The target is the human U8 snoRNA-decapping enzyme.

Target sequence: MAGARRLELGEALALGSGWRHACHALLYAPDPGMLFGRIPLRYAILMQMRFDGRLGFPGGFVDTQDRSLEDGLNRELREELGEAAAAFRVERTDYRSSHVGSGPRVVAHFYAKRLTLEELLAVEAGATRAKDHGLEVLGLVRVPLYTLRDGVGGLPTFLENSFIGSAREQLLEALQDLGLLQSGSISGLKIPAHH

Starting minibinder: GAEEVEFPLEDYRPTHGPEVFLVRIFEFYQRPLRDPYPDDPFFARVRFDPAADEVEILFFEPGEPPLARFLLPLENVPEAEREAIREIAEELLR

Co-folded model of the target and the binder:
Amino acid sequence: MAGARRLELGEALALGSGWRHACHALLYAPDPGMLFGRIPLRYAILMQMRFDGRLGFPGGFVDTQDRSLEDGLNRELREELGEAAAAFRVERTDYRSSHVGSGPRVVAHFYAKRLTLEELLAVEAGATRAKDHGLEVLGLVRVPLYTLRDGVGGLPTFLENSFIGSAREQLLEALQDLGLLQSGSISGLKIPAHH
Amino acid sequence: GAEEVEFPLEDYRPTHGPEVFLVRIFEFYQRPLRDPYPDDPFFARVRFDPAADEVEILFFEPGEPPLARFLLPLENVPEAEREAIREIAEELLR
């Protein structure tokens, strides 16, 4: 994670007008379902697949017309995921982290929003009809929280994909901080250490 | 009209290399099936709508909500990959 630096939210909000703010959200819900009738899904967690094959979270840049980071984030979620995103709102209490990257004057804010499964299923059902669907993003995927018997299938293989920006680290930190990880399923997984 | 096919994901055999984005999507979901439970396959459903020039792909287990849903409007796909994706979709629908 060379080049990325974590900021406190207050420090990030004090950056000057030459800075662009991006906001992204991990949307998740408890899911009592079973893969193949026997492997607990535990949670549904949404990410987007981009045209370049990289995985990322829904969101985007805050515009000058947005009244807050959260207003911009919720506008972007509606545009990217469709009308189902209007059933909930990502709030400041969902905030997780802010980072500056190697890019010029960009700070990225990350949120994690717990939904009901009904709300999350509605997002999945409607996302391909969203206004901005198909511009940079091809669809939604679920993060597999399971690990199959070979020790590789599921989450370990998922984590071998390419991720945009800090999305891999954001996912891993959120899985750990929110207690979504299966015990013993993630040997060799390393949580990024920042100063 | 739109045409649609459904098949066990383990039956997918690529006719193109992984430089084609759609091939990587199929291989991504095919990999979780390497556990030797052959009576529990994931399925793919592919729909091609030539009037809209769109390919829709779902990955799912039967009787459950999809694990992933993609809609590929080919006009938004990078030009270098567009024809390959169309060919893959048409081959799957034969």

All structures and binding outcomes here are a computer model's predictions, not measurements.

## Design 1: R31L

R31L puts leucine in the binder's first helix, replacing an arginine that rests against the target's T157. The result is expected to be a weaker binder, though with some doubt, and the starting design remains the current lead. The model cannot place this variant reliably, so the reason is unclear.

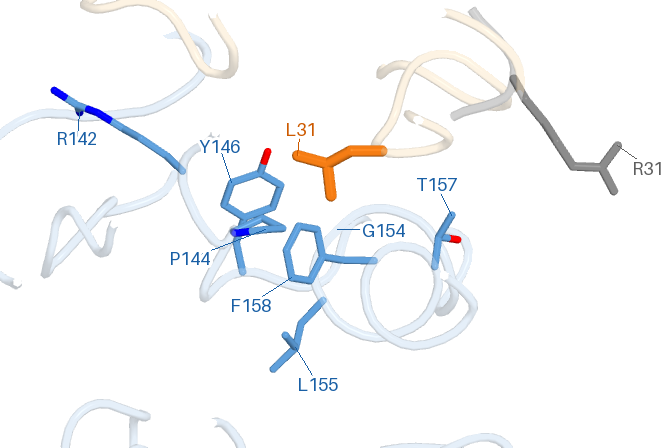
R31L near the target's Y146, T157 and F158, with the old binder overlaid on the new pose (old side chain gray, new one orange, target residues blue). These views use one predicted model apiece and draw its polar contacts as dashes; a bond that most other predictions lack is treated as absent in the text.

## Design 2: R24L

In the same helix, R24L replaces an arginine that grazes the target's D52 and G53. Computed binding hardly moves, and the edit is dropped. Leucine still skims G53, suggesting that the positive charge adds little in this setting.

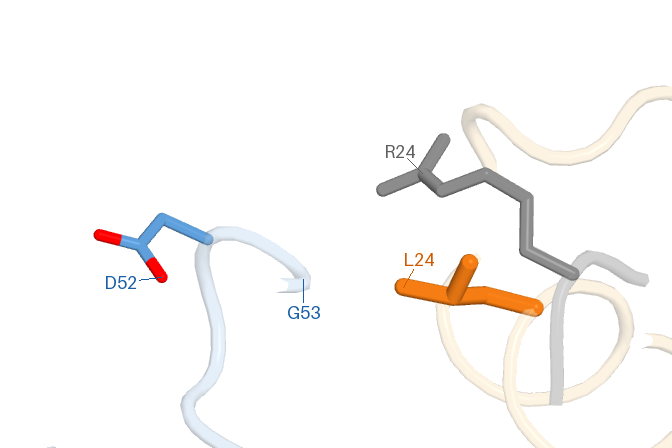
R24L beside the target's D52 and G53.

## Design 3: D35V/P66K/L71Q

D35V/P66K/L71Q changes two loop residues and one in the fourth strand. D35 brushes the target's L148 and D150, and P66 its E124 and R142. L71 lies against the target's T128 and H133, with backbone hydrogen bonds to H133 and L138.

The design ranks far lower and is discarded. With no dependable pose and three simultaneous edits, the loss cannot be traced to any one residue.

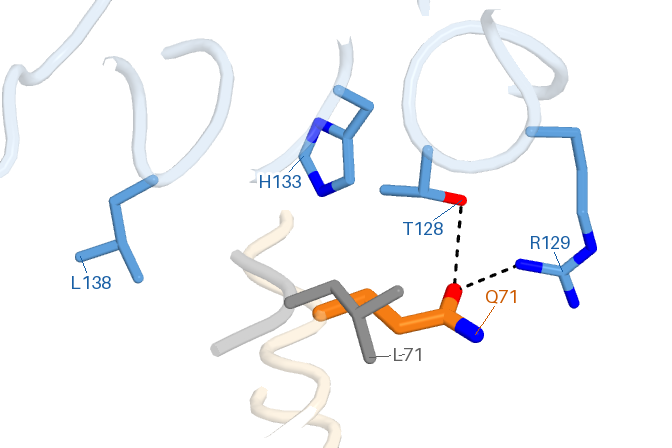
L71Q with the target's T128, R129, H133 and L138.

## Design 4: R34Q

R34Q neutralizes a loop arginine that only just reaches the target's D150. Computed binding goes up, making this the current lead. Glutamine has no lasting contact with the target, so the contacts do not explain the gain.

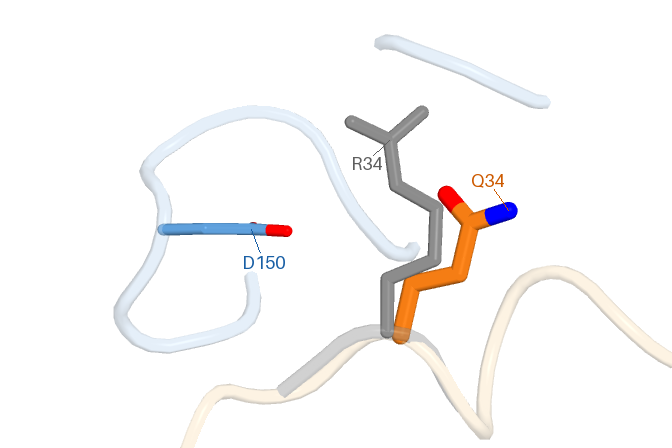
R34Q near the target's D150.

## Design 5: F21W/Q34N

F21W/Q34N enlarges a first-helix ring that meets the target's L138 and shortens a loop residue with no regular partner. The pair ranks level with the current lead and is not kept. Tryptophan still meets L138 and asparagine stays free, so the larger ring seems to offer nothing extra.

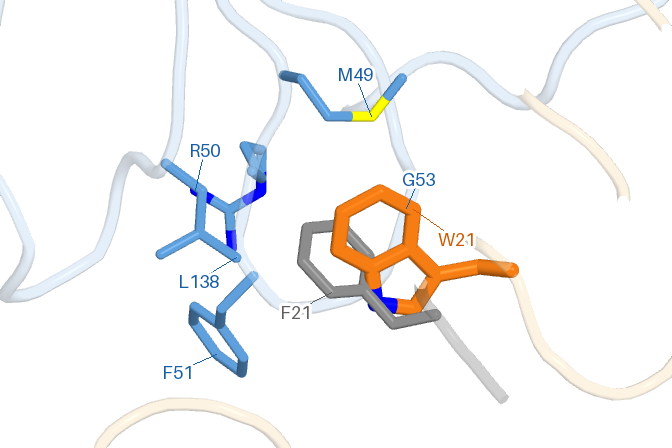
F21W among the target's M49, F51, G53 and L138.

## Design 6: P32N/Y37E/V77Y

Next comes P32N/Y37E/V77Y. P32, in the first helix, lightly contacts the target's Y146 and L148. In the loops, Y37 leans on the target's R149, while V77 has no consistent partner.

This design scores far above the current lead and replaces it. E37 forms a salt bridge with R149, Y77 reaches the target's F51, and N32 skirts a wider patch that includes the target's T157 and F158. The binder's R24 also gains a hydrogen bond to the F51 backbone. Charge pairing, aromatic contact and removing a helix proline could each help, but their shares cannot be separated.

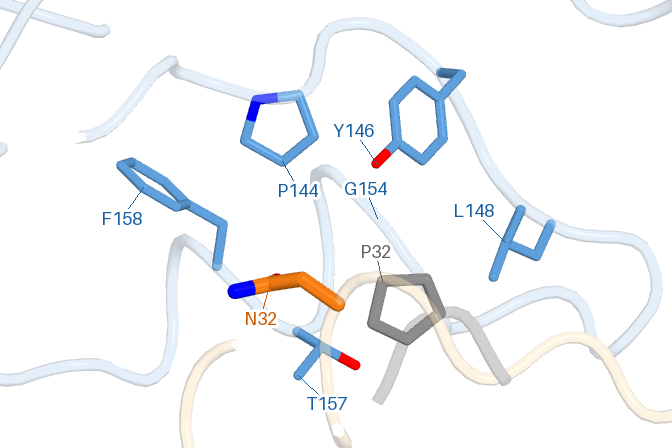
P32N with the target's P144, Y146, L148, G154, T157 and F158.

## Design 7: F21I

F21I puts a branched aliphatic side chain in place of the ring, which now touches the target's F51 and L138. Computed binding goes down sharply, and the edit is rejected. Isoleucine touches both residues too, so its own contacts do not explain the drop. Its shape may shift the helix, since the binder's R24 moves its hydrogen bond from the target's F51 backbone to that of D52.

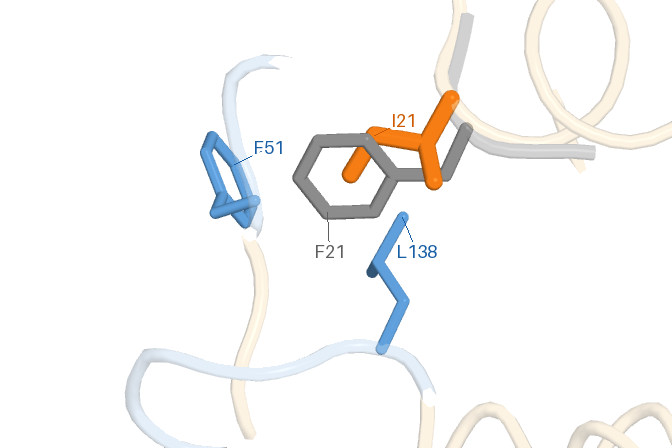
F21I beside the target's F51 and L138.

## Design 8: F21P/D35P

F21P/D35P introduces two prolines. One replaces that same ring, and the other a loop aspartate that now contacts the target's F36 and forms salt bridges with its R38 and R149.

The pair ranks slightly higher and becomes the current lead. P21 retains L138, while P35 gives up the salt bridges and merely grazes the target's L148. Nearby, the binder's P36 settles against the target's F36 and I39, and N32 hydrogen bonds to the target's N161. A stiffer loop may repay the lost charge pairs, though neither proline is tested alone.

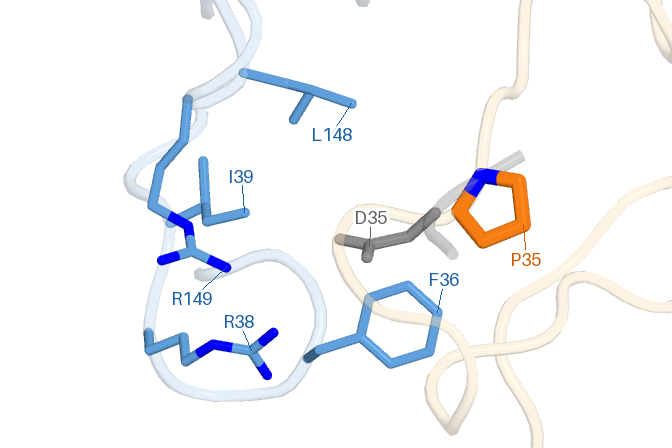
D35P with the target's F36, R38, I39, L148 and R149.

## Design 9: P50R

P50R adds a positive charge at a loop position with no stable target contact. The edit is computed to be neutral and is left out. Arginine finds no partner either, which probably explains the indifference.

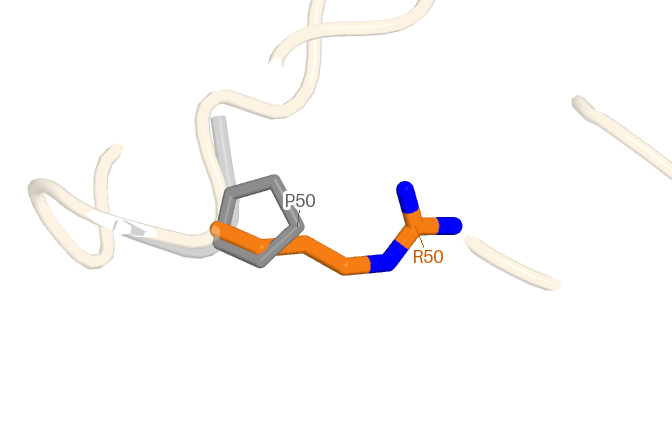
P50R, with no target residue close enough to draw.

## Design 10: R24Q/N32I/R69W

R24Q/N32I/R69W alters three hydrogen-bonding residues. In the helix, R24 bonds to the target's F51 backbone and N32 to its N161. On the fourth strand, R69 bonds to the target's T128.

The ranking is essentially unchanged, so the current lead stays. Q24 bonds to the target's backbone at F51 and G53, I32 lies against its T157 and F158, and W69 covers its E124, A125 and T128. New nonpolar contact may offset the lost polar interactions.

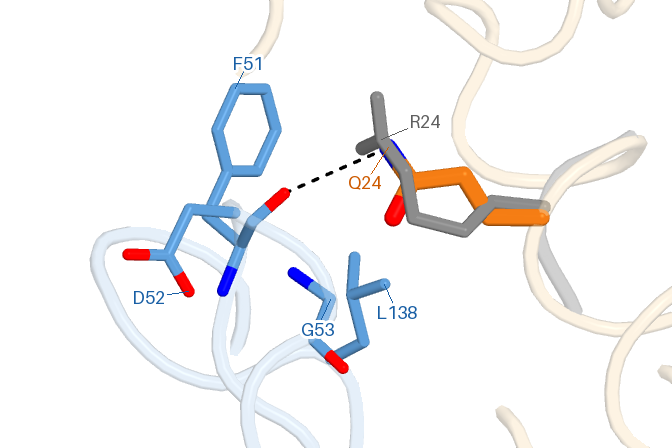
R24Q near the target's F51, D52, G53 and L138.

## Design 11: P41S/L71N/N76Y

In P41S/L71N/N76Y, the loop residues P41 and N76 start with only glancing contacts, at the target's F36 and H133 to L135 respectively. L71 touches the target's T128 and bonds to H133 through its own backbone.

Computed binding holds steady, and none of the edits is retained. S41 remains marginal, Y76 rests on the target's G134, and N71 preserves both of leucine's interactions. A backbone hydrogen bond needs no particular side chain, which may explain the tolerance at 71.

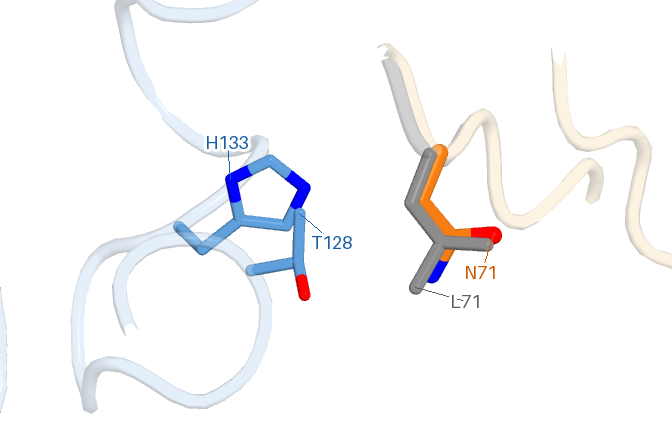
L71N beside the target's T128 and H133.

## Design 12: N32T

N32T replaces the helix asparagine that hydrogen bonds to the target's N161. The edit is computed to be unfavorable, so asparagine stays. Threonine loses that bond and only brushes the target's P144, Y146, G154 and T157. Isoleucine also lacks the bond in design 10, but makes firmer nonpolar contact, so threonine may suffer from getting little in return.

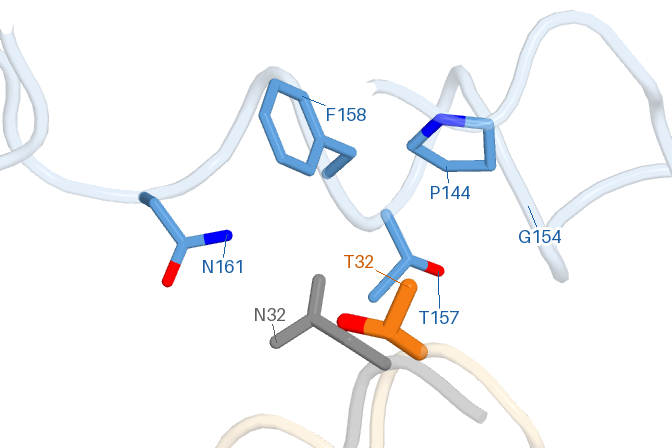
N32T with the target's P144, G154, T157, F158 and N161.

## Design 13: E61L

E61L removes a loop glutamate that touches the target's F36 and hydrogen bonds to its backbone. The design ranks alongside the current lead without displacing it. Leucine cannot make that bond but stays against F36, where hydrophobic contact perhaps makes up the difference.

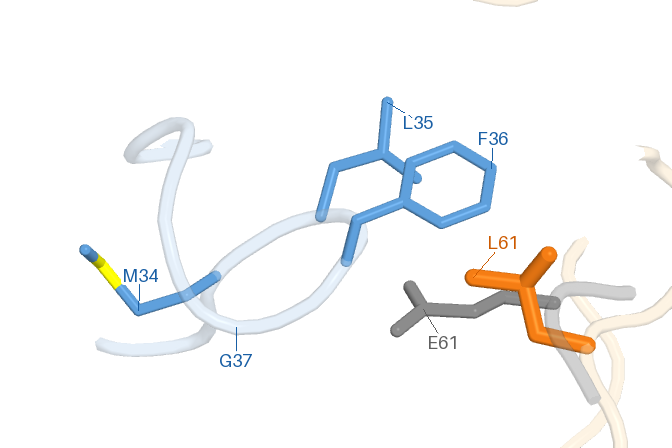
E61L along the target's M34, L35, F36 and G37.

## Design 14: L71T

L71T changes only the strand leucine that contacts the target's T128 and H133. Computed binding is about the same, and leucine is retained. Threonine keeps the T128 contact and the backbone bond to H133, again suggesting that the main chain matters most here. Glutamine's part in design 3 remains unresolved.

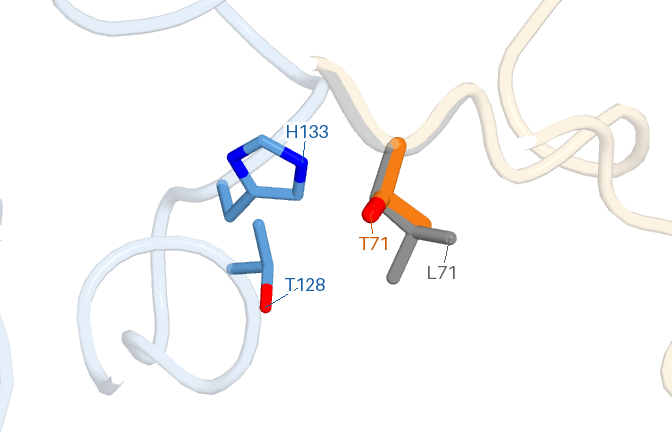
L71T beside the target's T128 and H133.

## Design 15: Y29A

Y29A trims a first-helix tyrosine that sits at the fringe of the target's M49, L140 and V141. The design scores slightly above the current lead and takes its place. Alanine has no persistent target contact, but elsewhere the binder's E54 forms a salt bridge with the target's R129, which also comes near the like-charged binder residue R47. Removing the bulky ring may let the binder settle a little differently.

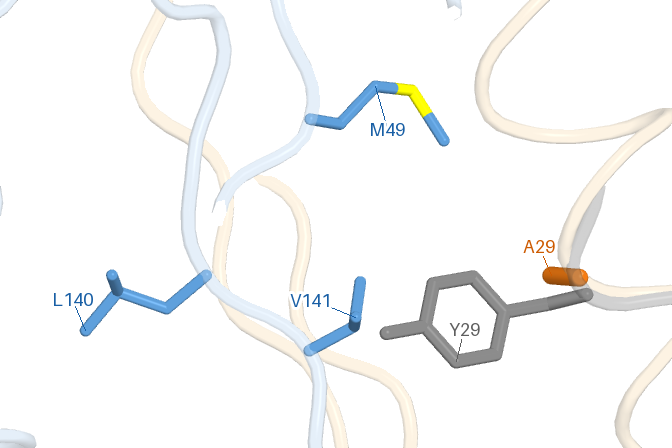
Y29A near the target's M49, L140 and V141.

## Design 16: P36V/P41Y/N76L

P36V/P41Y/N76L changes three loop residues. P36 nestles against the target's F36, I39 and L148, P41 skims its F36, and N76 hydrogen bonds to its G134 backbone.

The combination ranks neither higher nor lower and is set aside. V36 contacts the target's L35, F36 and I39, Y41 stays peripheral, and L76 lies against the target's G134 and L135. These target loops seem to accept more than one nonpolar arrangement.

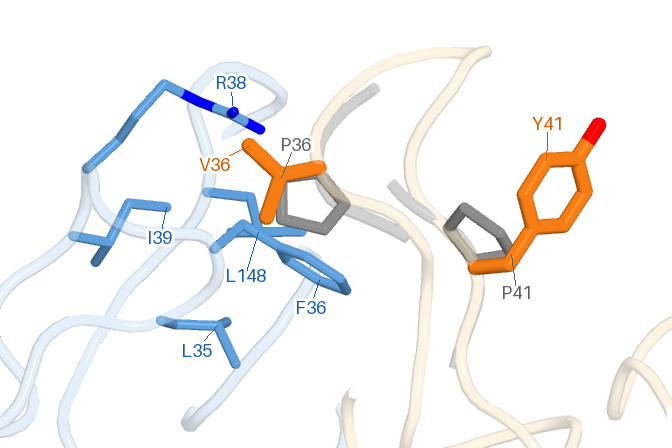
P36V/P41Y with the target's L35, F36, R38, I39 and L148.

## Design 17: E54F/L72V

E54F/L72V replaces the third-strand glutamate paired with the target's R129 and shortens a fourth-strand leucine touching its L138. The design is expected to bind about as well as the current lead, which stays. F54 makes no sustained contact and V72 scarcely reaches L138, so neither original interaction appears essential.

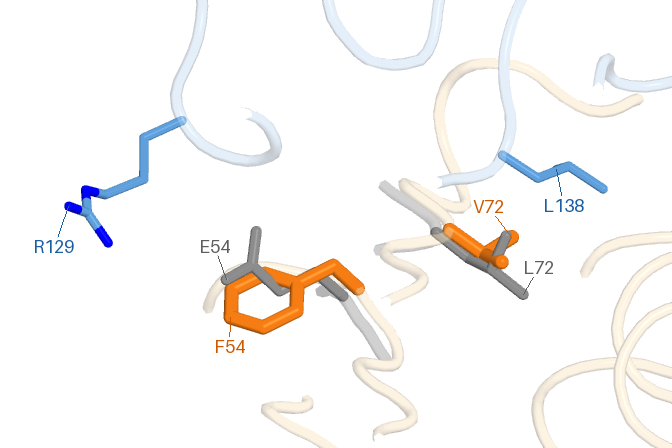
E54F/L72V with the target's R129 and L138.

## Design 18: E81Y

E81Y puts a ring in the second helix, at a position with no regular target contact. Computed binding shows no real change, and the edit is not carried forward. Tyrosine also fails to engage the target, probably because it lies outside the interface.

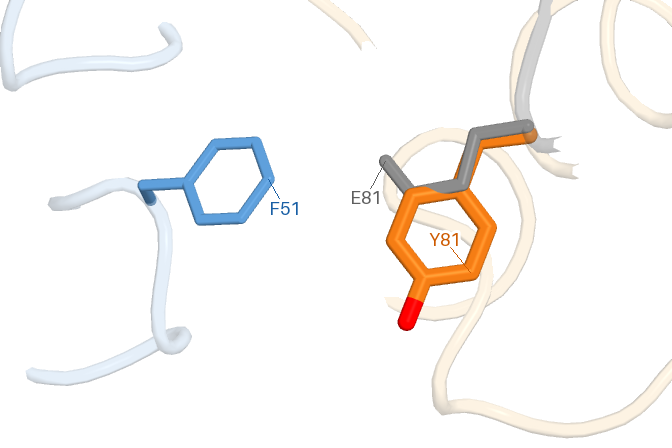
E81Y with the target's F51.

## What the target wants

The best design overall is design 15, which carries F21P/Y29A/P32N/R34Q/D35P/Y37E/V77Y and is expected to be a far stronger binder than the start.

Final sequence: GAEEVEFPLEDYRPTHGPEVPLVRIFEFAQRNLQPPEPDDPFFARVRFDPAADEVEILFFEPGEPPLARFLLPLENYPEAEREAIREIAEELLR

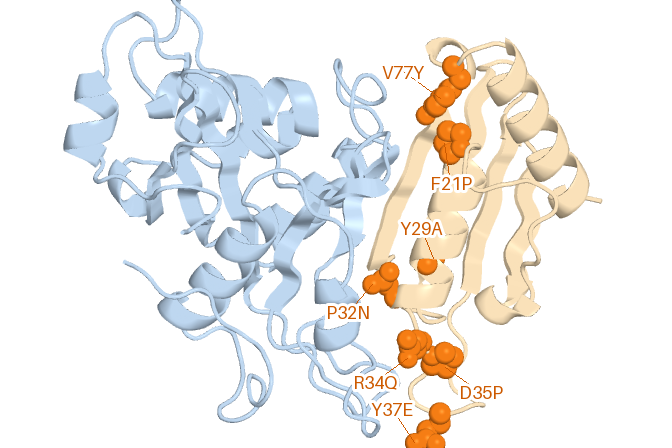
The final complex, with the target pale blue, the binder pale orange and side chains that differ from the start as orange spheres.

The predictions favor a binder whose fourth strand pairs with the target's backbone, through hydrogen bonds from L67, R69 and L71 to the target's R142, L140 and L138. Beside this pairing, the binder's aromatic F28 and F70 cover a hydrophobic surface around the target's M49 and V141, although neither is tested by an edit. Position 71 accepts leucine, threonine or, alongside other edits, asparagine.

Around that core, the highest-ranked design sets nonpolar P36 and F42 against the target's loop around F36, and acidic E37 and D40 against its R149 and R38. It also offers aromatic Y77 to the target's F51 and hydrogen-bonding N32 to its N161. The largest computed gain comes from N32, E37 and Y77 as a group. Glutamine at 34 and, slightly, alanine at 29 are favored too, without steady contacts of their own.

The predictions argue against isoleucine at 21, threonine at 32, the combination D35V/P66K/L71Q and probably leucine at 31. They show no benefit from adding charge or bulk at binder positions 50 and 81, which sit away from the interface.